An isoleucine next to the amino terminus of the target lies against the framework of the starting nanobody, where tyrosine, arginine and tryptophan side chains gather around it. The target is CsgH from Aeromonas, a chaperone of curli-like amyloid fiber formation, and most of the site beyond this residue is made of β-strands.

The target sequence is: MIPKISLNVQQGPTGLSLAPTLQSDQSGAVTFALDLWSQGAGGRSHQRQSGGAELVANRPHGVGRLSLGLACPYQARIRLQLWQGALLLSEIDQTFECPSSP

The starting nanobody (VHH), of 122 residues, is: EVQLVESGGGVVQPGGSLRLSCAASGFTIRNAIMYWYRQAAGIERELIASIQTNGRTSYADSVKGRFTISRDNSENTMYLQMNSLRAEDTGLYYCVKPTNQPNINLDTDLVWGQGTLVTVSS

In silico complex, binder last:
Amino acid sequence: MIPKISLNVQQGPTGLSLAPTLQSDQSGAVTFALDLWSQGAGGRSHQRQSGGAELVANRPHGVGRLSLGLACPYQARIRLQLWQGALLLSEIDQTFECPSSP
Amino acid sequence: EVQLVESGGGVVQPGGSLRLSCAASGFTIRNAIMYWYRQAAGIERELIASIQTNGRTSYADSVKGRFTISRDNSENTMYLQMNSLRAEDTGLYYCVKPTNQPNINLDTDLVWGQGTLVTVSS
């Protein structure tokens, strides 16, 4: 099974949202873990979603949805892991920043 | 440029062992999740092992207990130790890594090596 992950992040000065999609060359059951860590003027936070998905070959499948309301400046880290049983199939681990205005 | 070059494939009898190497260039292997895939003739590619940046490993049930993925960060090389080989392990073995994508819509495209052939026959 060769998975493809798209995070589908929308980032702006008042926060960010994501609605990841999965697609695979083969049908099958997978599990996912989606993490969002954030740090801003008000402190740190961590959101996590996990669950199962029954993929249909070559069809996109939505997995999770997270949003974060923060004014700049902030830093956010998004990690999505995809598993088949105990086998890690894929991972994205990406940091997003919104710097201060001048 | 990112390059992955597999070596160590060959012909071996059932029950034998082989060690595959994947020489990486264009990136630091310590900083990437890495995979081994294999493909037998007429079959889809199969993910068989992974190694995370923190050193955690995972295996497909078909190879668990017989194969070991590892890396040597000083040599920028990943390895697959294959023990107790069976006829069904015959195939082309690829090392694989995700592409680095600096944008916010990162896709999990993969960089593949050329493959090294493993033949298990009596």

Residues are numbered sequentially along each chain, without an antibody numbering scheme, so the isoleucine is target Ile2. Nearby, the binder's CDR3 runs along target Lys4 to Val9 and reaches across to Ile92, while CDR1 and CDR2 meet target Leu87, Leu88 and Leu89. All structures and binding effects described here are computed rather than measured. Each variant is compared with its parent, the best design at that point in the series.

## Variant 1: D107T

The D107T variant's predicted affinity rises above the parent's, and the substitution is carried forward. Asp107, in CDR3, hydrogen-bonds to target Ser6. Threonine keeps that bond and also rests against target Lys4. Its branched side chain favors extended backbones, which may suit a segment lying beside a target strand.

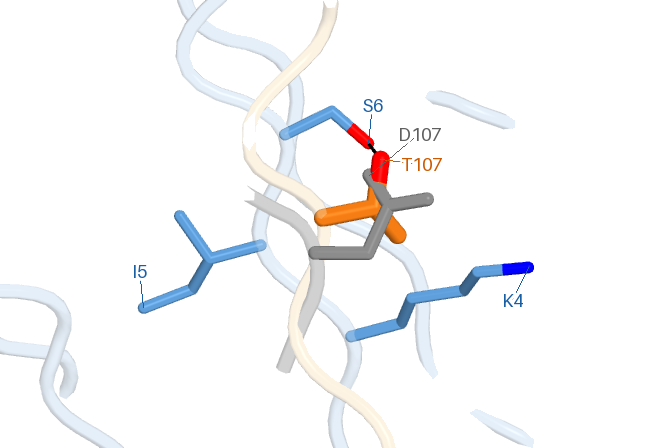
D107T is shown with the old side chain in gray, the new one in orange, and target Lys4, Ile5 and Ser6 in blue. Dashes in these pictures mark polar contacts in a single prediction; the description keeps to bonds found in a majority of the models.

## Variant 2: Y59R and L110T

The binder bearing Y59R and L110T is predicted to hold the target less well than the parent, which is retained. In the parent, Tyr59 of CDR2 grazes target Leu87, and Leu110 of CDR3 grazes target Ile2. The variant cannot be placed reliably on the target, and the loss cannot be assigned to either substitution.

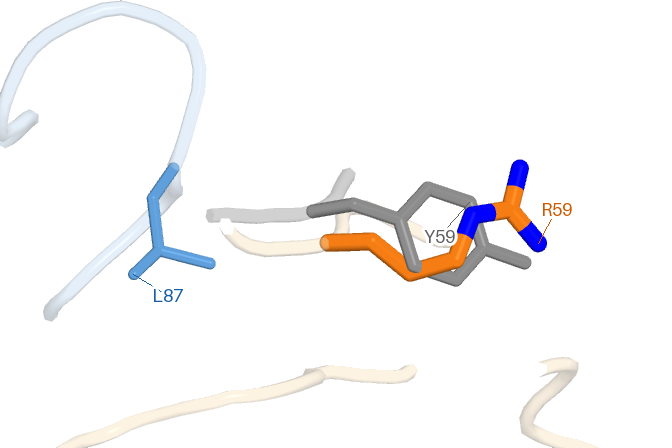
Y59R is shown beside target Leu87.

## Variant 3: I104G

With I104G, the design is predicted to outperform the parent, and it becomes the new parent. Ile104 of CDR3 only brushes target Asn8 and Val9, and glycine makes no persistent contact in this model, so the contacts do not explain the gain. Glycine may let the loop bend in a way that isoleucine resists.

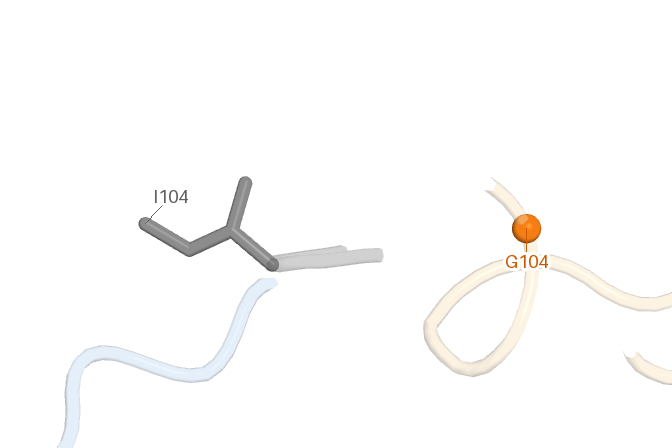
I104G is shown with the old binder laid onto the new pose and no target residue near enough to draw.

## Variant 4: T108F

The T108F variant's computed affinity sinks far below the parent's, so threonine stays. Thr108 of CDR3 pairs backbone to backbone with target Ile5, adds a side-chain hydrogen bond to the same backbone, and fits against target Ile5 and Ile92. Phenylalanine keeps the pairing and reaches target Leu7, Ile92 and Gln94, but it has no hydroxyl. The new packing apparently cannot replace a small side chain bonded to the strand edge.

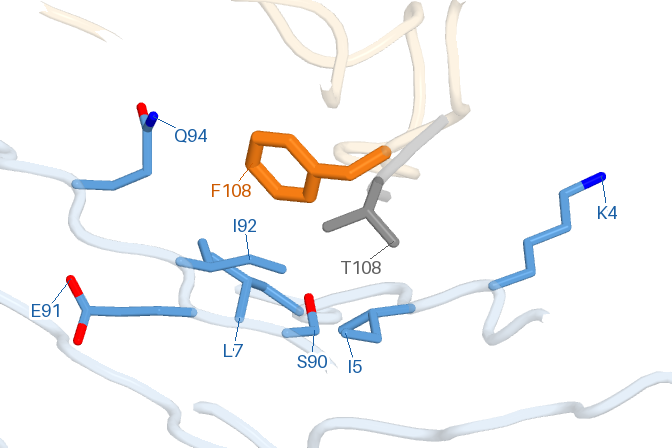
T108F is shown among target Ile5, Leu7, Ile92 and Gln94.

## Variant 5: S58F

The binder bearing S58F is expected to bind far worse than the parent and is set aside. Ser58 of CDR2 lies against target Leu87 and hydrogen-bonds to the backbone of target Leu88. No dependable bound structure emerges with phenylalanine. Although the neighboring leucines look inviting for a ring, it cannot make that bond and may crowd the backbone.

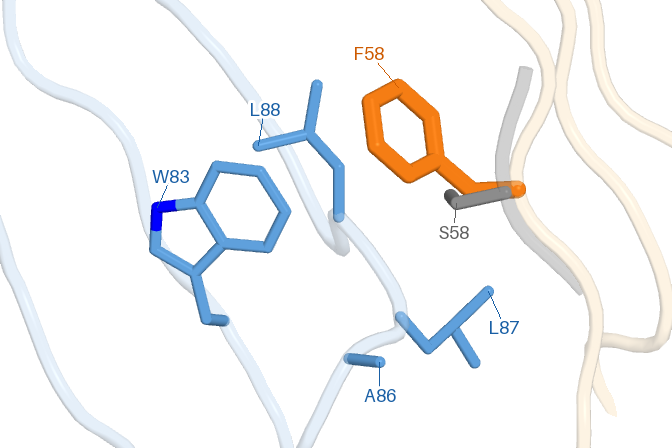
S58F is shown with target Trp83, Ala86, Leu87 and Leu88.

## Variant 6: S50R and L110F

The pair S50R and L110F is predicted to underperform the parent by a wide margin, and neither is kept. Ser50 of CDR2 and Leu110 of CDR3 make only light contact with target Leu88 and Ile2, respectively. Both replacements are larger and could obstruct the fit, but the variant's placement is too uncertain to show this or to separate their effects.

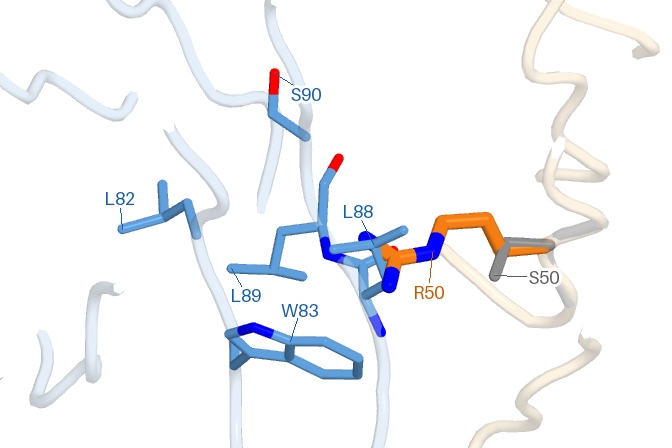
S50R is shown near target Leu88, Leu89 and Ser90, with the variant laid onto the earlier design's pose.

## Variant 7: L106I

The L106I variant's predicted affinity stays about level with the parent's, and leucine is retained. Either CDR3 residue pairs with the backbone of target Leu7 and lies against that residue. Leucine also contacts target Phe96, whereas isoleucine contacts target Ile92, which looks like an even exchange within one hydrophobic patch.

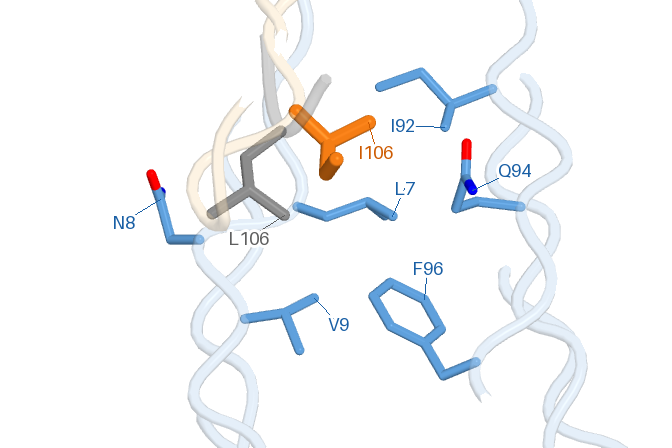
L106I is shown with target Leu7, Val9, Ile92 and Phe96.

## Variant 8: P98L

The binder bearing P98L is predicted to bind better than the parent and replaces it. Pro98 of CDR3 has no lasting contact with the target, while leucine just reaches target Ile2, Ser90 and Ile92. Binder Tyr35 and Tyr37 now close on target Ile2, and Tyr35 trades its packing against target Leu89 for a hydrogen bond to Ser90. Binder Arg45 loses its backbone bond to target Met1. Leucine may fill a gap in the interface, or the removal of proline may relax the base of the loop.

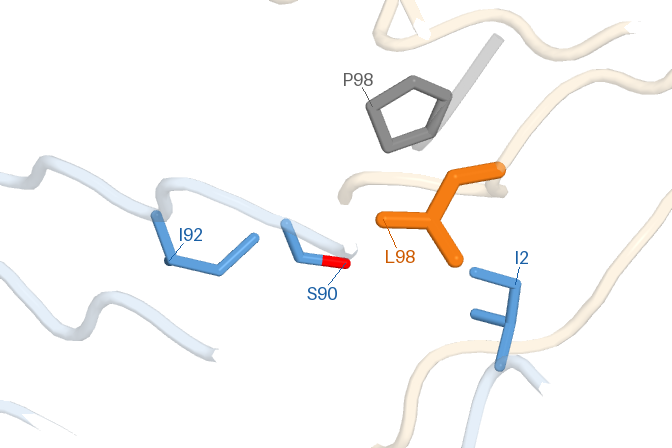
P98L is shown facing target Ile2, Ser90 and Ile92.

## Variant 9: Y35V

The Y35V variant's modelled affinity falls below the parent's, so tyrosine remains. Tyr35 of CDR1 contacts target Ile2 and hydrogen-bonds to target Ser90 and the backbone of Leu89. Valine preserves only the Ile2 contact. The likely cost is the loss of a hydroxyl held far enough out to reach the strand.

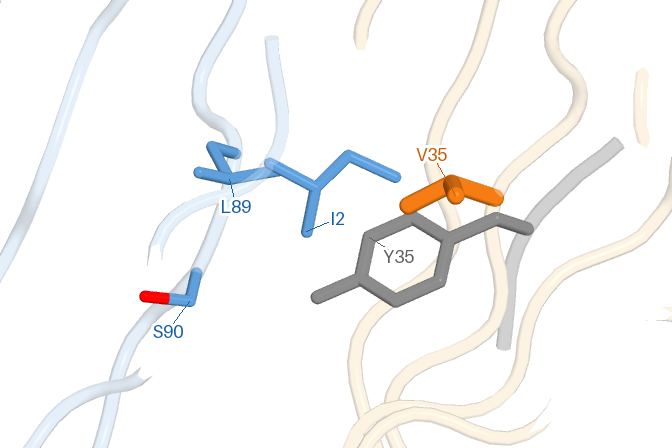
Y35V is shown with target Ile2, Leu89 and Ser90.

## Variant 10: I33Y

I33Y is predicted to leave the design far behind the parent and is not adopted. Ile33 of CDR1 sits at the fringe of target Leu89, Glu91 and Ile92. The tyrosine variant yields no trustworthy complex, so poor accommodation of the larger ring is only a conjecture.

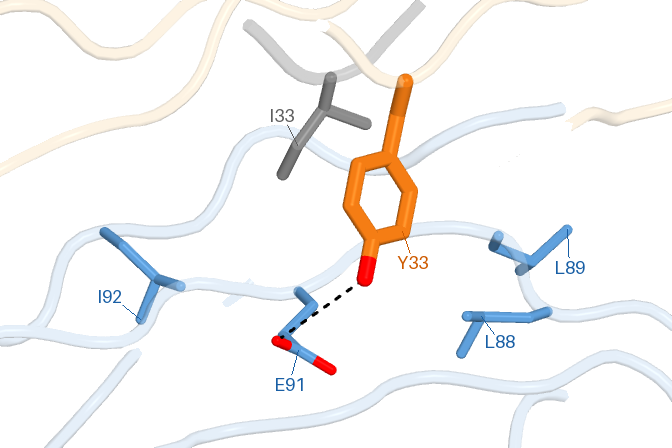
I33Y is shown beside target Leu88, Leu89, Glu91 and Ile92.

## Variant 11: I33V

The binder bearing I33V is expected to hold the target far more weakly than the parent, which stands. Valine, shorter by one carbon, gives up isoleucine's glancing contacts with target Leu89, Glu91 and Ile92. Hydrogen bonds from binder Tyr35 to target Ser90 and from binder Ser58 to the backbone of target Ala86 also disappear. So large a penalty suggests that Ile33 helps to seat the surrounding surface, despite its slight direct contact.

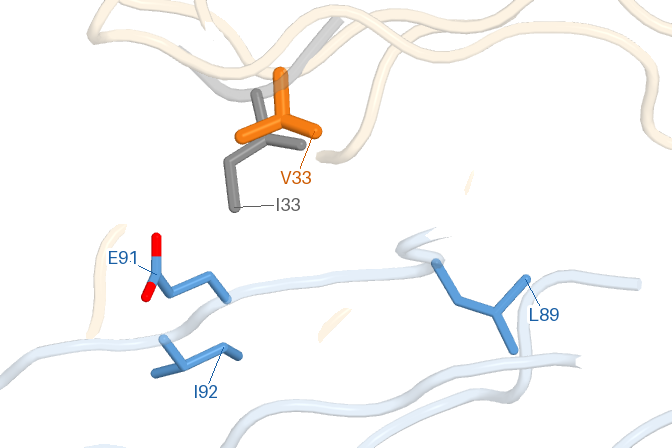
I33V is shown with target Leu89, Glu91 and Ile92.

## Variant 12: L110D

L110D greatly underperforms the parent in the predictions and is dropped. Both leucine and aspartate at this CDR3 position lie against target Ile2, but a carboxylate is probably costly to shield from water beside a hydrocarbon side chain. Binder Leu47 also loses touch with target Ile2, and binder Tyr35 and Ser50 lose hydrogen bonds to target Ser90 and the Leu88 backbone, respectively.

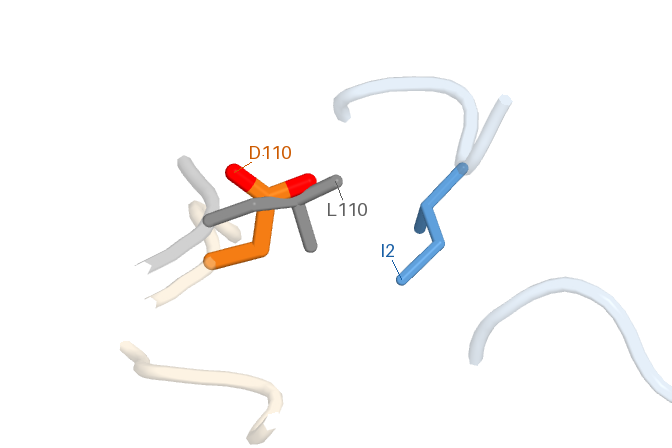
L110D is shown next to target Ile2.

## Variant 13: S58E

The S58E variant's computed affinity roughly equals the parent's, and serine is kept. In this parent, Ser58 hydrogen-bonds to the backbone of target Ala86 and Leu88. Glutamate gives up those bonds and rests against target Ala86 and Leu87 as the binder shifts. New contacts elsewhere, including binder Ile33 with target Glu91 and binder Tyr37 with the backbone of target Met1, may compensate. The serine hydroxyl thus appears replaceable, at least by this flexible polar side chain.

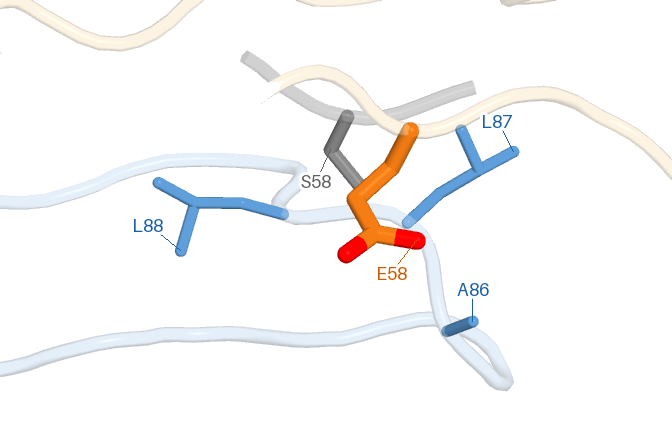
S58E is shown with target Ala86, Leu87 and Leu88.

## Variant 14: I33P and G104E

The binder bearing I33P and G104E is predicted to bind far worse than the parent, and both are discarded. Proline loses the light contacts of Ile33 with target Leu89, Glu91 and Ile92. Gly104 in this parent skims target Leu7 to Val9, Gln94 and Phe96, whereas glutamate skims only Val9. The sensitivity of position 33 makes proline a plausible cause, but neither substitution is tested alone.

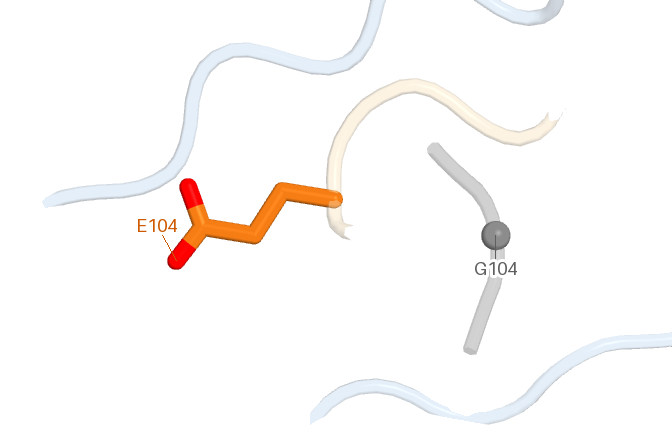
G104E is shown with the old binder laid onto the new pose and no target residue within drawing range.

## Variant 15: I33N

I33N is predicted to underperform the parent, so isoleucine stays. Asparagine replaces the loose contacts of Ile33 with a hydrogen bond to the backbone of target Glu91. Meanwhile, binder Gln52 leaves target Glu91, and binder Tyr35 and Ser58 lose their bonds to target Ser90 and Ala86. The new bond may partly offset the loss of isoleucine's shape, since the penalty is milder than with valine or tyrosine.

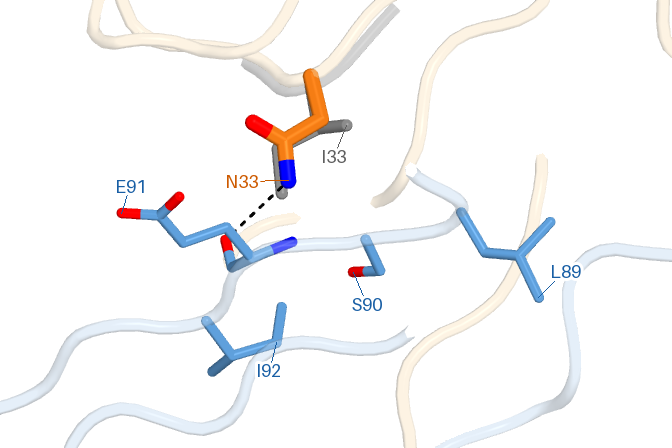
I33N is shown along target Leu89, Ser90, Glu91 and Ile92.

## Variant 16: I33V and T108S

With I33V and T108S together, predicted affinity drops far below that of the parent, which is retained. Val33 again makes no stable contact. Ser108 preserves threonine's hydrogen bonds to the backbone of target Ile5 but, lacking the methyl group, no longer packs against it. Because I33V alone carries a large penalty, this variant says little about serine's own cost.

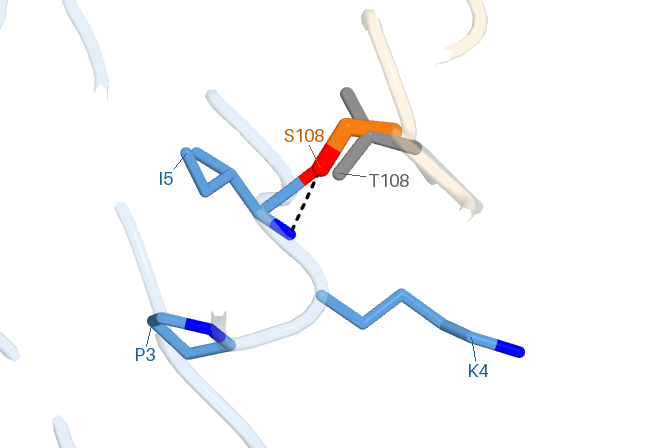
T108S is shown with target Pro3, Lys4 and Ile5.

## Variant 17: A32Y and N100V

The binder bearing A32Y and N100V is expected to bind better than the parent, and both are carried forward. Position 32 of CDR1 has no consistent target contact as alanine or tyrosine. Asn100 of CDR3 has none either, but valine settles against target Ile92. Elsewhere, binder Ile33 gains packing with target Glu91, and binder Tyr35 exchanges its contacts with target Ile2 and Ser90 for packing against Leu89. Nonpolar cover for target Ile92 is a plausible benefit, although the gain can be credited only to the pair.

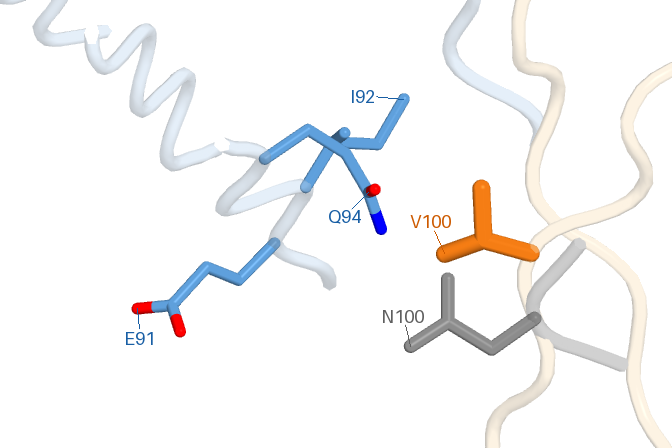
N100V is shown beside target Glu91, Ile92 and Gln94.

## Variant 18: Y59N

Y59N approximately matches the parent in predicted binding and is not taken up. Tyrosine and asparagine alike make only marginal contact with target Leu87, suggesting that the ring at this CDR2 position contributes little to the interface.

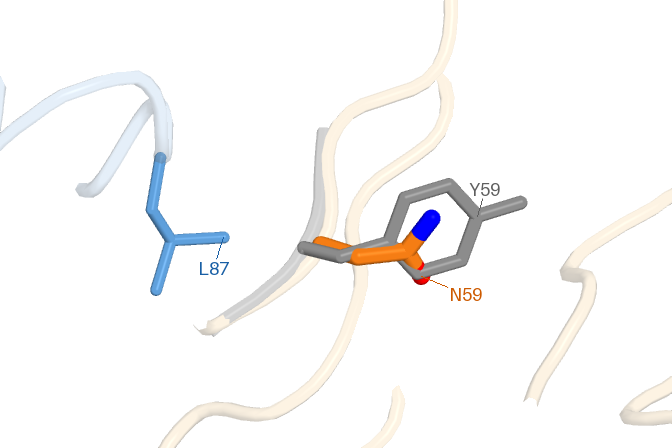
Y59N is shown near target Leu87.

## Variant 19: S58I

The S58I variant's predicted affinity sinks far below the parent's, and serine remains. Isoleucine keeps the contact with target Leu87 but loses the hydrogen bond to the Leu88 backbone. Binder Tyr37 and Arg45 also lose their bonds to the backbone of target Met1. Since glutamate is tolerated without serine's bond, the difficulty with isoleucine and phenylalanine is more likely their stiff, nonpolar bulk beside a polar backbone.

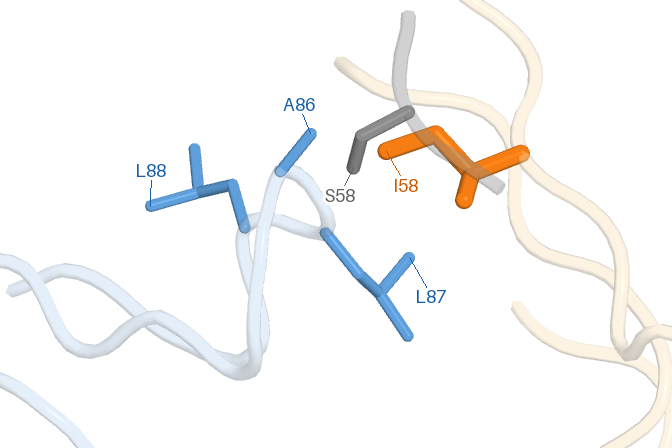
S58I is shown with target Ala86, Leu87 and Leu88.

## The final design and the preferences of the site

The best design is variant 17, which carries A32Y, P98L, N100V, I104G and D107T. It is predicted to bind far better than the starting nanobody, and its interface is modelled with confidence.

Its sequence is: EVQLVESGGGVVQPGGSLRLSCAASGFTIRNYIMYWYRQAAGIERELIASIQTNGRTSYADSVKGRFTISRDNSENTMYLQMNSLRAEDTGLYYCVKLTVQPNGNLTTDLVWGQGTLVTVSS

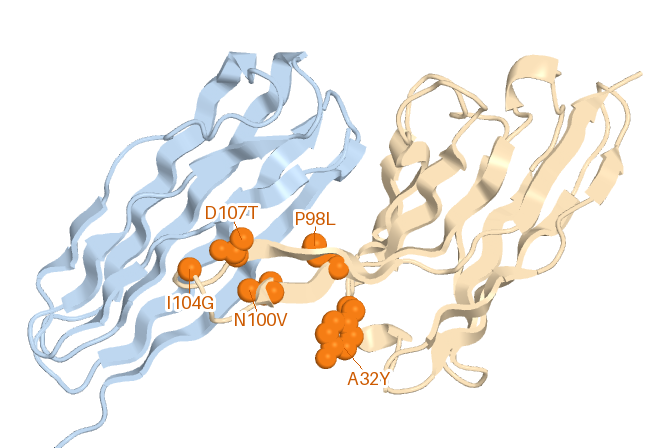
The whole final complex is shown with the target in pale blue, the binder in pale orange, and side chains that differ from the start as orange spheres.

The predictions favor a CDR3 that lies along the target's amino-terminal strand, with binder Asn105, Leu106 and Thr108 pairing with the backbone of target Asn8, Leu7 and Ile5. Threonine suits binder positions 107 and 108, where it supplies both a hydrogen bond and compact packing. Either leucine or isoleucine serves at 106, and glycine is preferred to isoleucine at 104. Aliphatic side chains near target Ile92 are also favored, namely binder Leu98 and, with the caveat that it is tested only alongside Tyr32, Val100.

Along target Leu87 to Glu91, the models favor binder Tyr35 for reaching the backbone, isoleucine over every alternative tried at binder position 33, and a polar residue at 58, either serine or, with a shifted pose, glutamate. The binder's framework completes the interface, with Leu47 against target Leu87 and Leu89, and Tyr37, Arg45 and Trp112 around target Met1 and Ile2. The predictions argue against a binder with nonpolar bulk at 58, an aromatic ring at 108, a short nonpolar side chain at 35, or a negative charge at 110, where leucine better suits the target's Ile2.